# Mutating a minibinder against a phage HK97 gp10 family protein

The surface this binder covers has two parts: an exposed strand with the loop that follows it, and a neighboring stretch of helices bearing hydrophobic and charged side chains. The target is a phage protein of the HK97 gp10 family, and the 75-residue binder meets it with its second and third helices and a terminal strand.

Target sequence: MSNDIEIKFKPPDLIRRMDQYPLRLKEEMEKTMKQSLLHLQGSVPGYPPADPASSYRRTGTLGRSIGLGGQADIYEVRSIGQGYEARLGTRLEYAPYVIGSESQTVAHKARGWFTMRTVLEKAKPGIERLFEGMGRRMVEFLEGH

Starting binder: DLEELEERLERIASRPPSDEDDIREALERLLRAARQILEAAKENKDPAAREEARRRLGRAFFRFLMNNSLELSAR

Co-folded model of the target and the binder:
Amino acid sequence: MSNDIEIKFKPPDLIRRMDQYPLRLKEEMEKTMKQSLLHLQGSVPGYPPADPASSYRRTGTLGRSIGLGGQADIYEVRSIGQGYEARLGTRLEYAPYVIGSESQTVAHKARGWFTMRTVLEKAKPGIERLFEGMGRRMVEFLEGH
Amino acid sequence: DLEELEERLERIASRPPSDEDDIREALERLLRAARQILEAAKENKDPAAREEARRRLGRAFFRFLMNNSLELSAR
């Protein structure tokens, strides 16, 4: 079971019919999705403080699997029809109980673990600003600049 | 004149679509308005006015796309 954040951008089918938009819009969507994915990975917070009463030895495996100090297990941008999908996530089987948006255990919540939902909420304003920039660049393209 | 076209674009971009045909019609109206605004802006020699028109158009286009195209989810 994977634990991920998805960013999907699926413009209406009518956009395909526009002579001047389809190629340039596709290029801008891909660029913006890549920038959004990078921003999303950079929004992943660090580990909460270790529990000194626990015998569990923290290995760092979960953090690395979602992009702390490296590239996440799931880190991709791909075309979906006339749009794009970006995914950031982990393939670790235990991850949903630590950082799952709906499956985080009470114990991990009490320890201060983030969830994939909180990562998305932190990243959302930046993602929205990136798409606003895409809109501005599309306007500049229409003017022939 | 340019201000009137910009206000029309904002109304189109702010209108929530109700079904697929409404989305298609709204996008066509938005792109027609965008073309008219950009053509009018080319004739306006004031660089600040052209940049403001570009910014408003980009925001309206983005708002329309966000309302109809962008989905964010986390598991």
């Amino acid at each position: 079971m994977s634990n991920d954040i998805e960013i999907k951008f699926k413009p209406p089918d009518l956009i395909r019919r526009m002579d001047q938009y389809p190629l340039r819009l596709k290029e801008e969507m891909e660029k913006t999705m890549k920038q959004s994915l990078l921003h999303l990975q950079g929004s992943v917070p660090g580990y909460p403080p270790a529990d000194p009463a626990s015998s569990y030895r923290r290995t760092g495996t979960l953090g690395r699997s979602i992009g702390l100090g490296g590239q996440a297990d799931i880190y991709e941008v791909r075309s979906i029809g006339q749009g794009y999908e970006a995914r950031l996530g982990t393939r670790l089987e235990y991850a949903p109980y630590v950082i799952g948006s709906e499956s985080q255990t009470v114990a991990h919540k009490a320890r201060g673990w983030f969830t994939m939902r909180t990562v998305l909420e932190k990243a959302k304003p930046g993602i929205e600003r990136l798409f606003e920039g895409m809109g501005r660049r599309m306007v500049e393209f229409l003017e022939g600049h | 004149d340019l201000e009137e076209l910009e206000e029309r674009l904002e109304r189109i971009a702010s209108r929530p679509p109700s079904d697929e045909d409404d989305i298609r019609e709204a996008l066509e109206r938005l792109l027609r308005a965008a073309r008219q605004i950009l053509e009018a802006a080319k004739e306006n020699k004031d660089p600040a006015a052209r940049e403001e028109a570009r910014r408003r158009l980009g925001r309206a286009f983005f708002r329309f796309l966000m309302n109809n195209s962008l989905e964010l989810s986390a598991r």

All structures and shifts in binding here are computed predictions, unconfirmed by experiment. Each candidate is made from the incumbent, the best design so far, and ranked against it. Binder residues go by position, while names such as F9 always belong to the target.

## R to K at position 24, R to E at 54, L to M at 57

The binder's arginine at 24, on helix 2, lies near the like-charged R17. On helix 3, positions 54 and 57 touch V139, and 54 forms a salt bridge with E143. How does this combination fare?

It ranks lower, with no reliable placement on the target. Glutamate facing E143 could turn attraction into repulsion, though no mutation is tested alone.

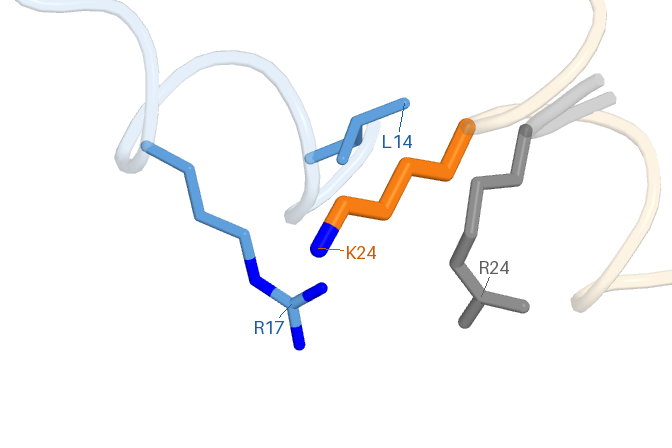
R to K at position 24 near target L14 and R17, overlaid on the earlier pose, with the old side chain gray, the new orange and target residues blue. Dashes in these pictures mark polar contacts in a single prediction; the text follows the consensus of the predictions, so the two can differ.

## S to D at position 69, R to H at 75

Serine 69 ends helix 3, touching F9 and P11 and hydrogen bonding to K10's backbone. The terminal arginine bonds to S2, N3, D4 and S101. What follows from replacing both?

The candidate ranks lower, and its pose is uncertain. Charge beside F9 may be unwelcome, and histidine is unlikely to preserve the salt bridge with D4.

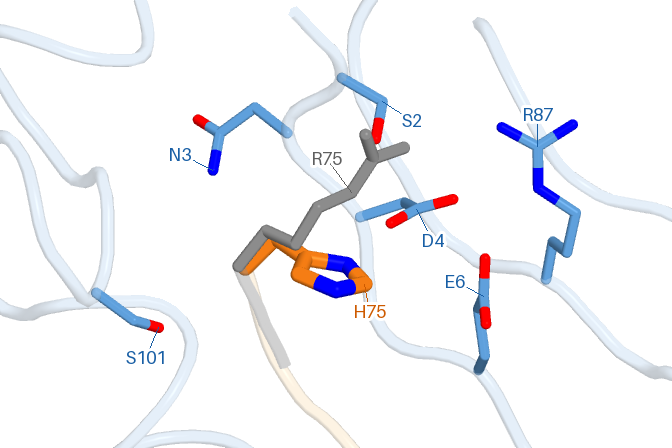
R to H at position 75, with target S2, D4 and S101.

## R to V at position 24, S to I at 69, E to D at 71

Position 24 neighbors R17, 69 touches F9 and P11, and 71 pairs with K8 from the binder's strand. Where does this candidate land?

It ranks far higher and becomes the incumbent, carrying all three mutations forward. Valine packs against L14, isoleucine rests on F9, and the backbone bonds to K8 and K10 persist. Relieved repulsion and added hydrophobic surface are plausible causes, but the credit is shared.

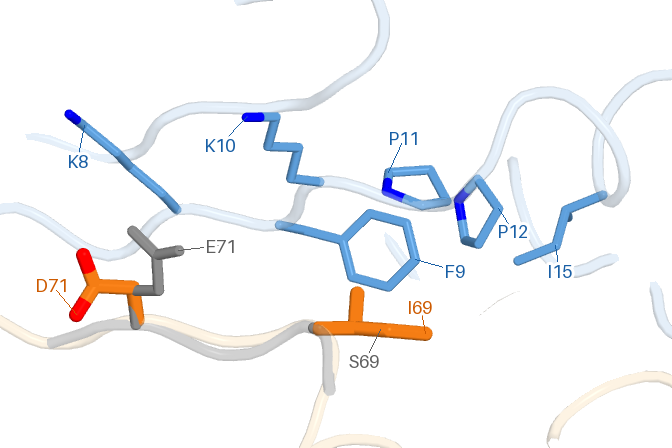
S to I at position 69 and E to D at 71, with target K8, F9 and K10.

## R to Y at position 35, R to N at 54

Arginine 35, on helix 2, only grazes P22 and L142, while arginine 54 pairs with E143. What happens without them?

The result ranks far lower and cannot be placed with confidence. Both replacements tried at 54 give up its positive charge, which suggests, without proving, that the salt bridge matters.

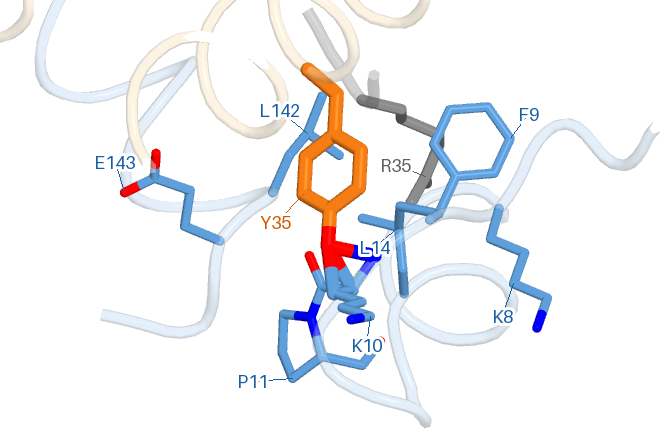
R to Y at position 35, with target L142 and E143.

## V to I at position 24, G to A at 58, A to D at 74

Valine 24 touches L14, and glycine 58 skims G135, R136 and V139. Alanine 74, on the strand, sits against M116, R117 and L120. Does enlarging them matter?

The ranking is about level, so the incumbent stays. Isoleucine meets P11 and R17, alanine meets R136, and aspartate bonds to S101 and R117. These new contacts bring no net predicted gain.

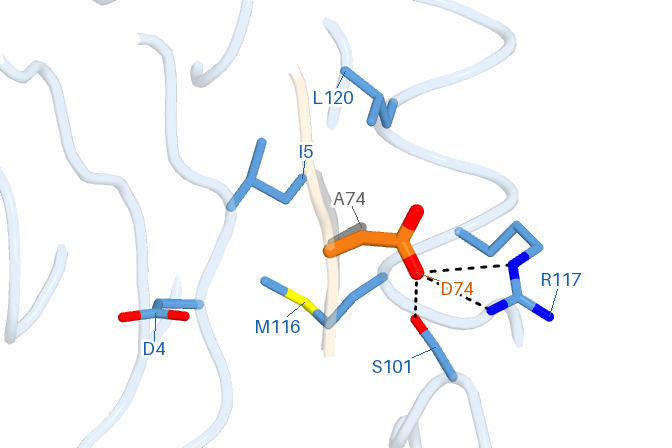
A to D at position 74, with target S101, M116, R117 and L120.

## D to G at position 71, A to L at 74

Aspartate 71 pairs with K8's backbone, and alanine 74 lies against M116, R117 and L120. How does the strand take these mutations?

This candidate ranks far lower. Leucine reaches I7, but the pose shifts: 71 now pairs with K10, 69 loses F9 and K10, and 24 leaves L14. Flexible glycine may let the strand slip.

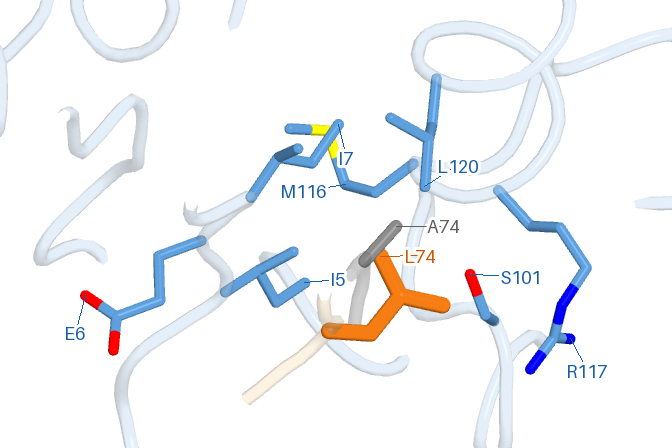
A to L at position 74, with target I7, M116, R117 and L120.

## F to Q at position 62, I to F at 69

On helix 3, phenylalanine 62 covers E128, F131 and E132, and isoleucine 69 touches F9. What comes of moving the aromatic ring?

The rank hardly moves. Glutamine still contacts F131 and E132 and bonds to E128's backbone, while phenylalanine reaches both F9 and L14. Either both are tolerated or their effects cancel.

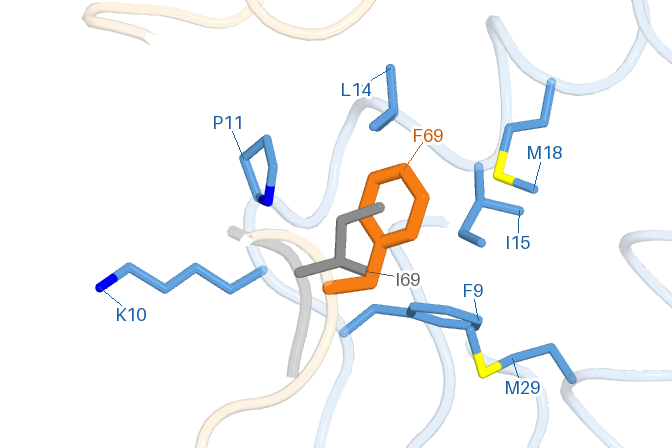
I to F at position 69, with target F9, K10 and L14.

## L to F at position 57, A to V at 74

Leucine 57 rests on V139, and alanine 74 on M116, R117 and L120. What does extra hydrophobic bulk do?

The design ranks far lower. Valine keeps alanine's partners and phenylalanine adds G135, but 61 trades M138 and V139 for M134 and G135, and 24 loses L14. The ring may disturb how the helices sit.

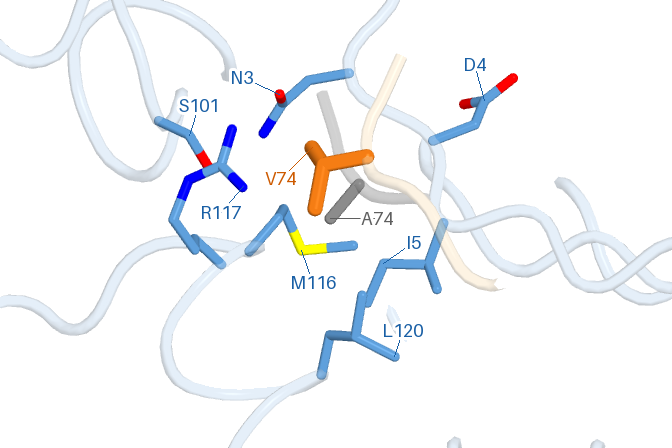
A to V at position 74, with target M116, R117 and L120.

## G to E at position 58, F to R at 62, I to Y at 69

Glycine 58 lies lightly against G135, R136 and V139; 62 covers E128, F131 and E132; and 69 touches F9. How do more polar residues compare?

Together they rank far lower. Glutamate presses on G135 and R136, arginine loses E128, tyrosine adds P11, and 24 leaves L14. Neither new charge forms a salt bridge, so burying them may be costly.

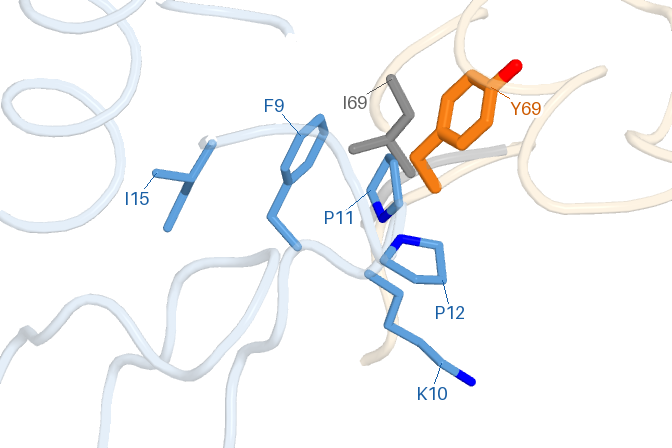
I to Y at position 69, with target F9, K10 and P11.

## L to R at position 38, F to W at 62, L to P at 72

Leucine 38, on helix 2, touches L142 and E143, and 62 covers E128, F131 and E132. The strand's leucine 72 meets I7, L120 and K124. What is the combined effect?

The candidate ranks far lower. Tryptophan keeps its partners, but arginine retains only L142 and proline only L120. Proline lacks a backbone NH and probably suits this strand poorly.

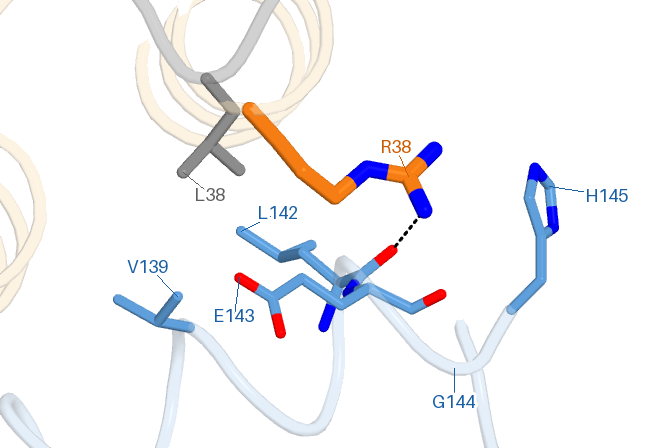
L to R at position 38, with target L142 and E143.

## F to I at position 61, L to I at 72

Phenylalanine 61, on helix 3, covers M138 and V139, while leucine 72 meets I7, L120 and K124. How does isoleucine serve at both?

This pair ranks higher and is carried forward in a new incumbent. Position 61 now touches G135, 72 keeps I7 and L120, and glutamate 20 gains a salt bridge with R17. Isoleucine's preference for strands may help, as may less bulk at 61, though neither mutation is isolated.

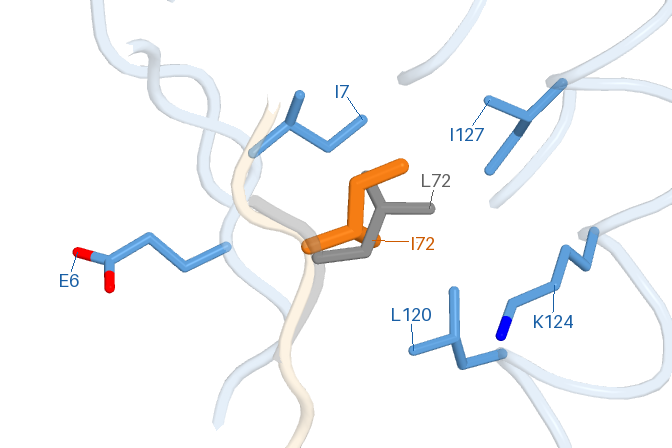
L to I at position 72, with target I7, L120 and K124.

## E to N at position 28, R to L at 59, I to Y at 69

Glutamate 28, on helix 2, touches M18 and bonds to the backbone of D19 and Q20. Arginine 59 brushes E132, and isoleucine 69 now touches F9 and L14. Where do these replacements rank?

They rank far lower. Asparagine loses Q20, leucine meets E132, tyrosine exchanges L14 for P11, and the bridge from 20 to R17 disappears. Tyrosine at 69 again accompanies a large drop; its hydroxyl may fit poorly where phenylalanine was tolerated.

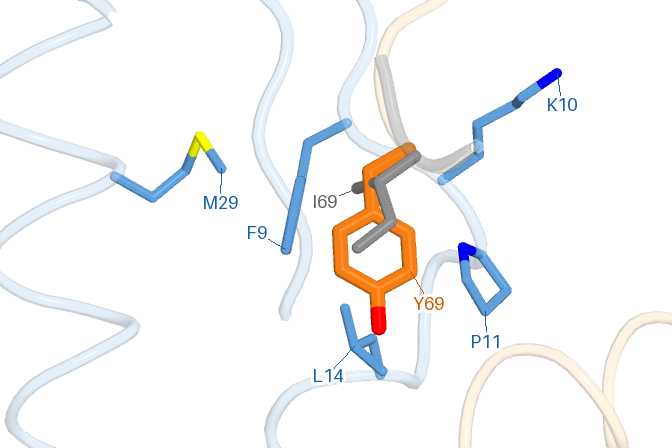
I to Y at position 69, with target F9, P11 and L14.

## L to M at position 57, I to V at 61, L to E at 70

Position 57 now just skims V139, 61 touches G135, and the strand's leucine 70 lies against F9 and F131. What do these mutations bring?

The result ranks far lower. Methionine contacts V139 and valine keeps G135, but glutamate leaves both aromatic rings for K8 and K10. Losing that hydrophobic anchor is the likeliest cause.

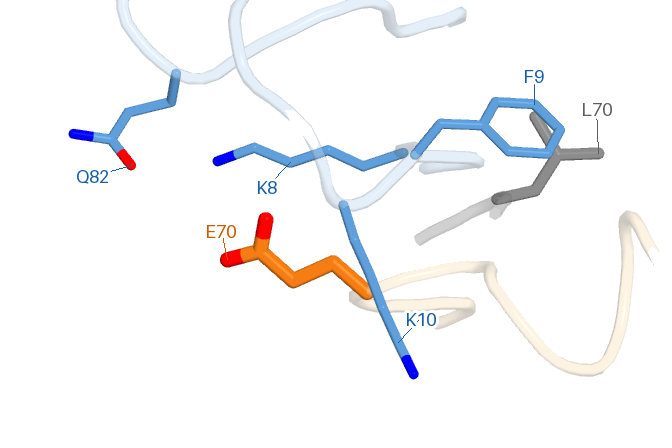
L to E at position 70 with target K8, F9 and K10, the old binder overlaid on the new pose.

## V to M at position 24, E to H at 28

Valine 24 now touches P11 and R17, and glutamate 28 lies along M18, D19 and Q20. Does remodeling this face change the rank?

It stays about the same. Methionine adds L14, while histidine gives up the loop hydrogen bonds and only brushes Y21. Better packing may offset that loss, or the bonds may matter little.

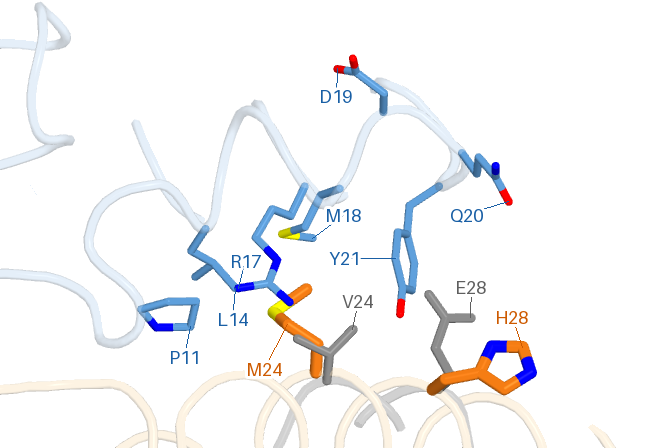
V to M at position 24 and E to H at 28, with target L14, R17, D19 and Y21.

## E to Y at position 20, L to F at 65

Glutamate 20, on helix 2, touches P11 and pairs with R17, near the like-charged D13. Leucine 65, on helix 3, meets M134. How do aromatics compare?

They rank about even with the incumbent. Tyrosine finds no lasting partner, while phenylalanine spans M29 and M134. The R17 bridge appears dispensable, at least alongside this added packing.

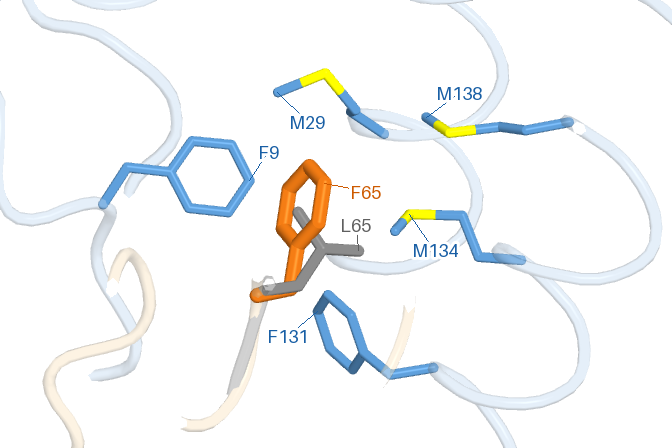
L to F at position 65, with target M29 and M134.

## L to Y at position 38, A to R at 74

Leucine 38 covers V139, L142 and E143, and alanine 74 touches M116 and L120. What do larger, more polar side chains do?

The candidate ranks far lower. Tyrosine keeps only E143, and arginine leaves M116 and L120 for S101, R117 and a salt bridge with E102. The new polar bonds probably cannot repay the lost hydrophobic packing.

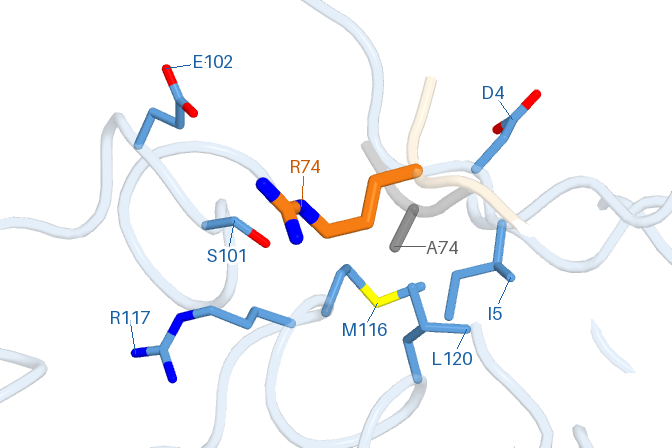
A to R at position 74, with target S101, E102 and R117.

## I to R at position 23, E to K at 28, A to M at 74

Isoleucine 23, on helix 2, touches P11; glutamate 28 lies along M18, D19 and Q20; and alanine 74 meets M116 and L120. How do longer side chains fare?

The rank is essentially unchanged. Arginine sits against the like-charged K10, lysine bonds to R17's backbone, and methionine reaches I5, M116 and R117. Size alone therefore seems not to explain the mixed results at 74.

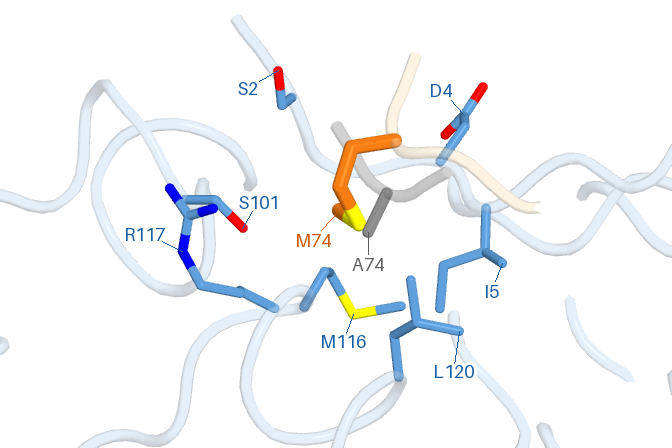
A to M at position 74, with target I5, M116 and R117.

## What this target wants

The best design has valine at 24, isoleucine at 61, 69 and 72, and aspartate at 71. It ranks far higher than the start, with a confidently predicted interface.

Final binder: DLEELEERLERIASRPPSDEDDIVEALERLLRAARQILEAAKENKDPAAREEARRRLGRAIFRFLMNNILDISAR

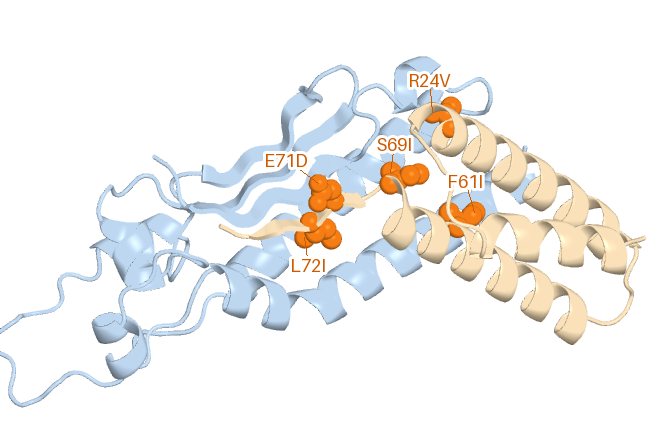
The final complex, with the target pale blue, the binder pale orange and the mutated side chains as orange spheres.

The predictions favor a binder strand that pairs with the target's E6 and K8, with leucine at 70 against F9 and F131 and isoleucine at 72 against I7 and L120. Arginine at 75 holds the end at D4, and alanine suffices at 74.

On the helices, they favor nonpolar residues at 24 and 69 near F9, P11 and L14, isoleucine at 61 against G135, leucine at 38 on L142, and arginine at 54 facing E143. Positions 20, 28 and 65 appear more forgiving.

They disfavor glycine at 71, proline at 72, charge at 70, aspartate or tyrosine at 69, and large polar residues at 38. Because every candidate combines mutations, these preferences for single positions remain inferences.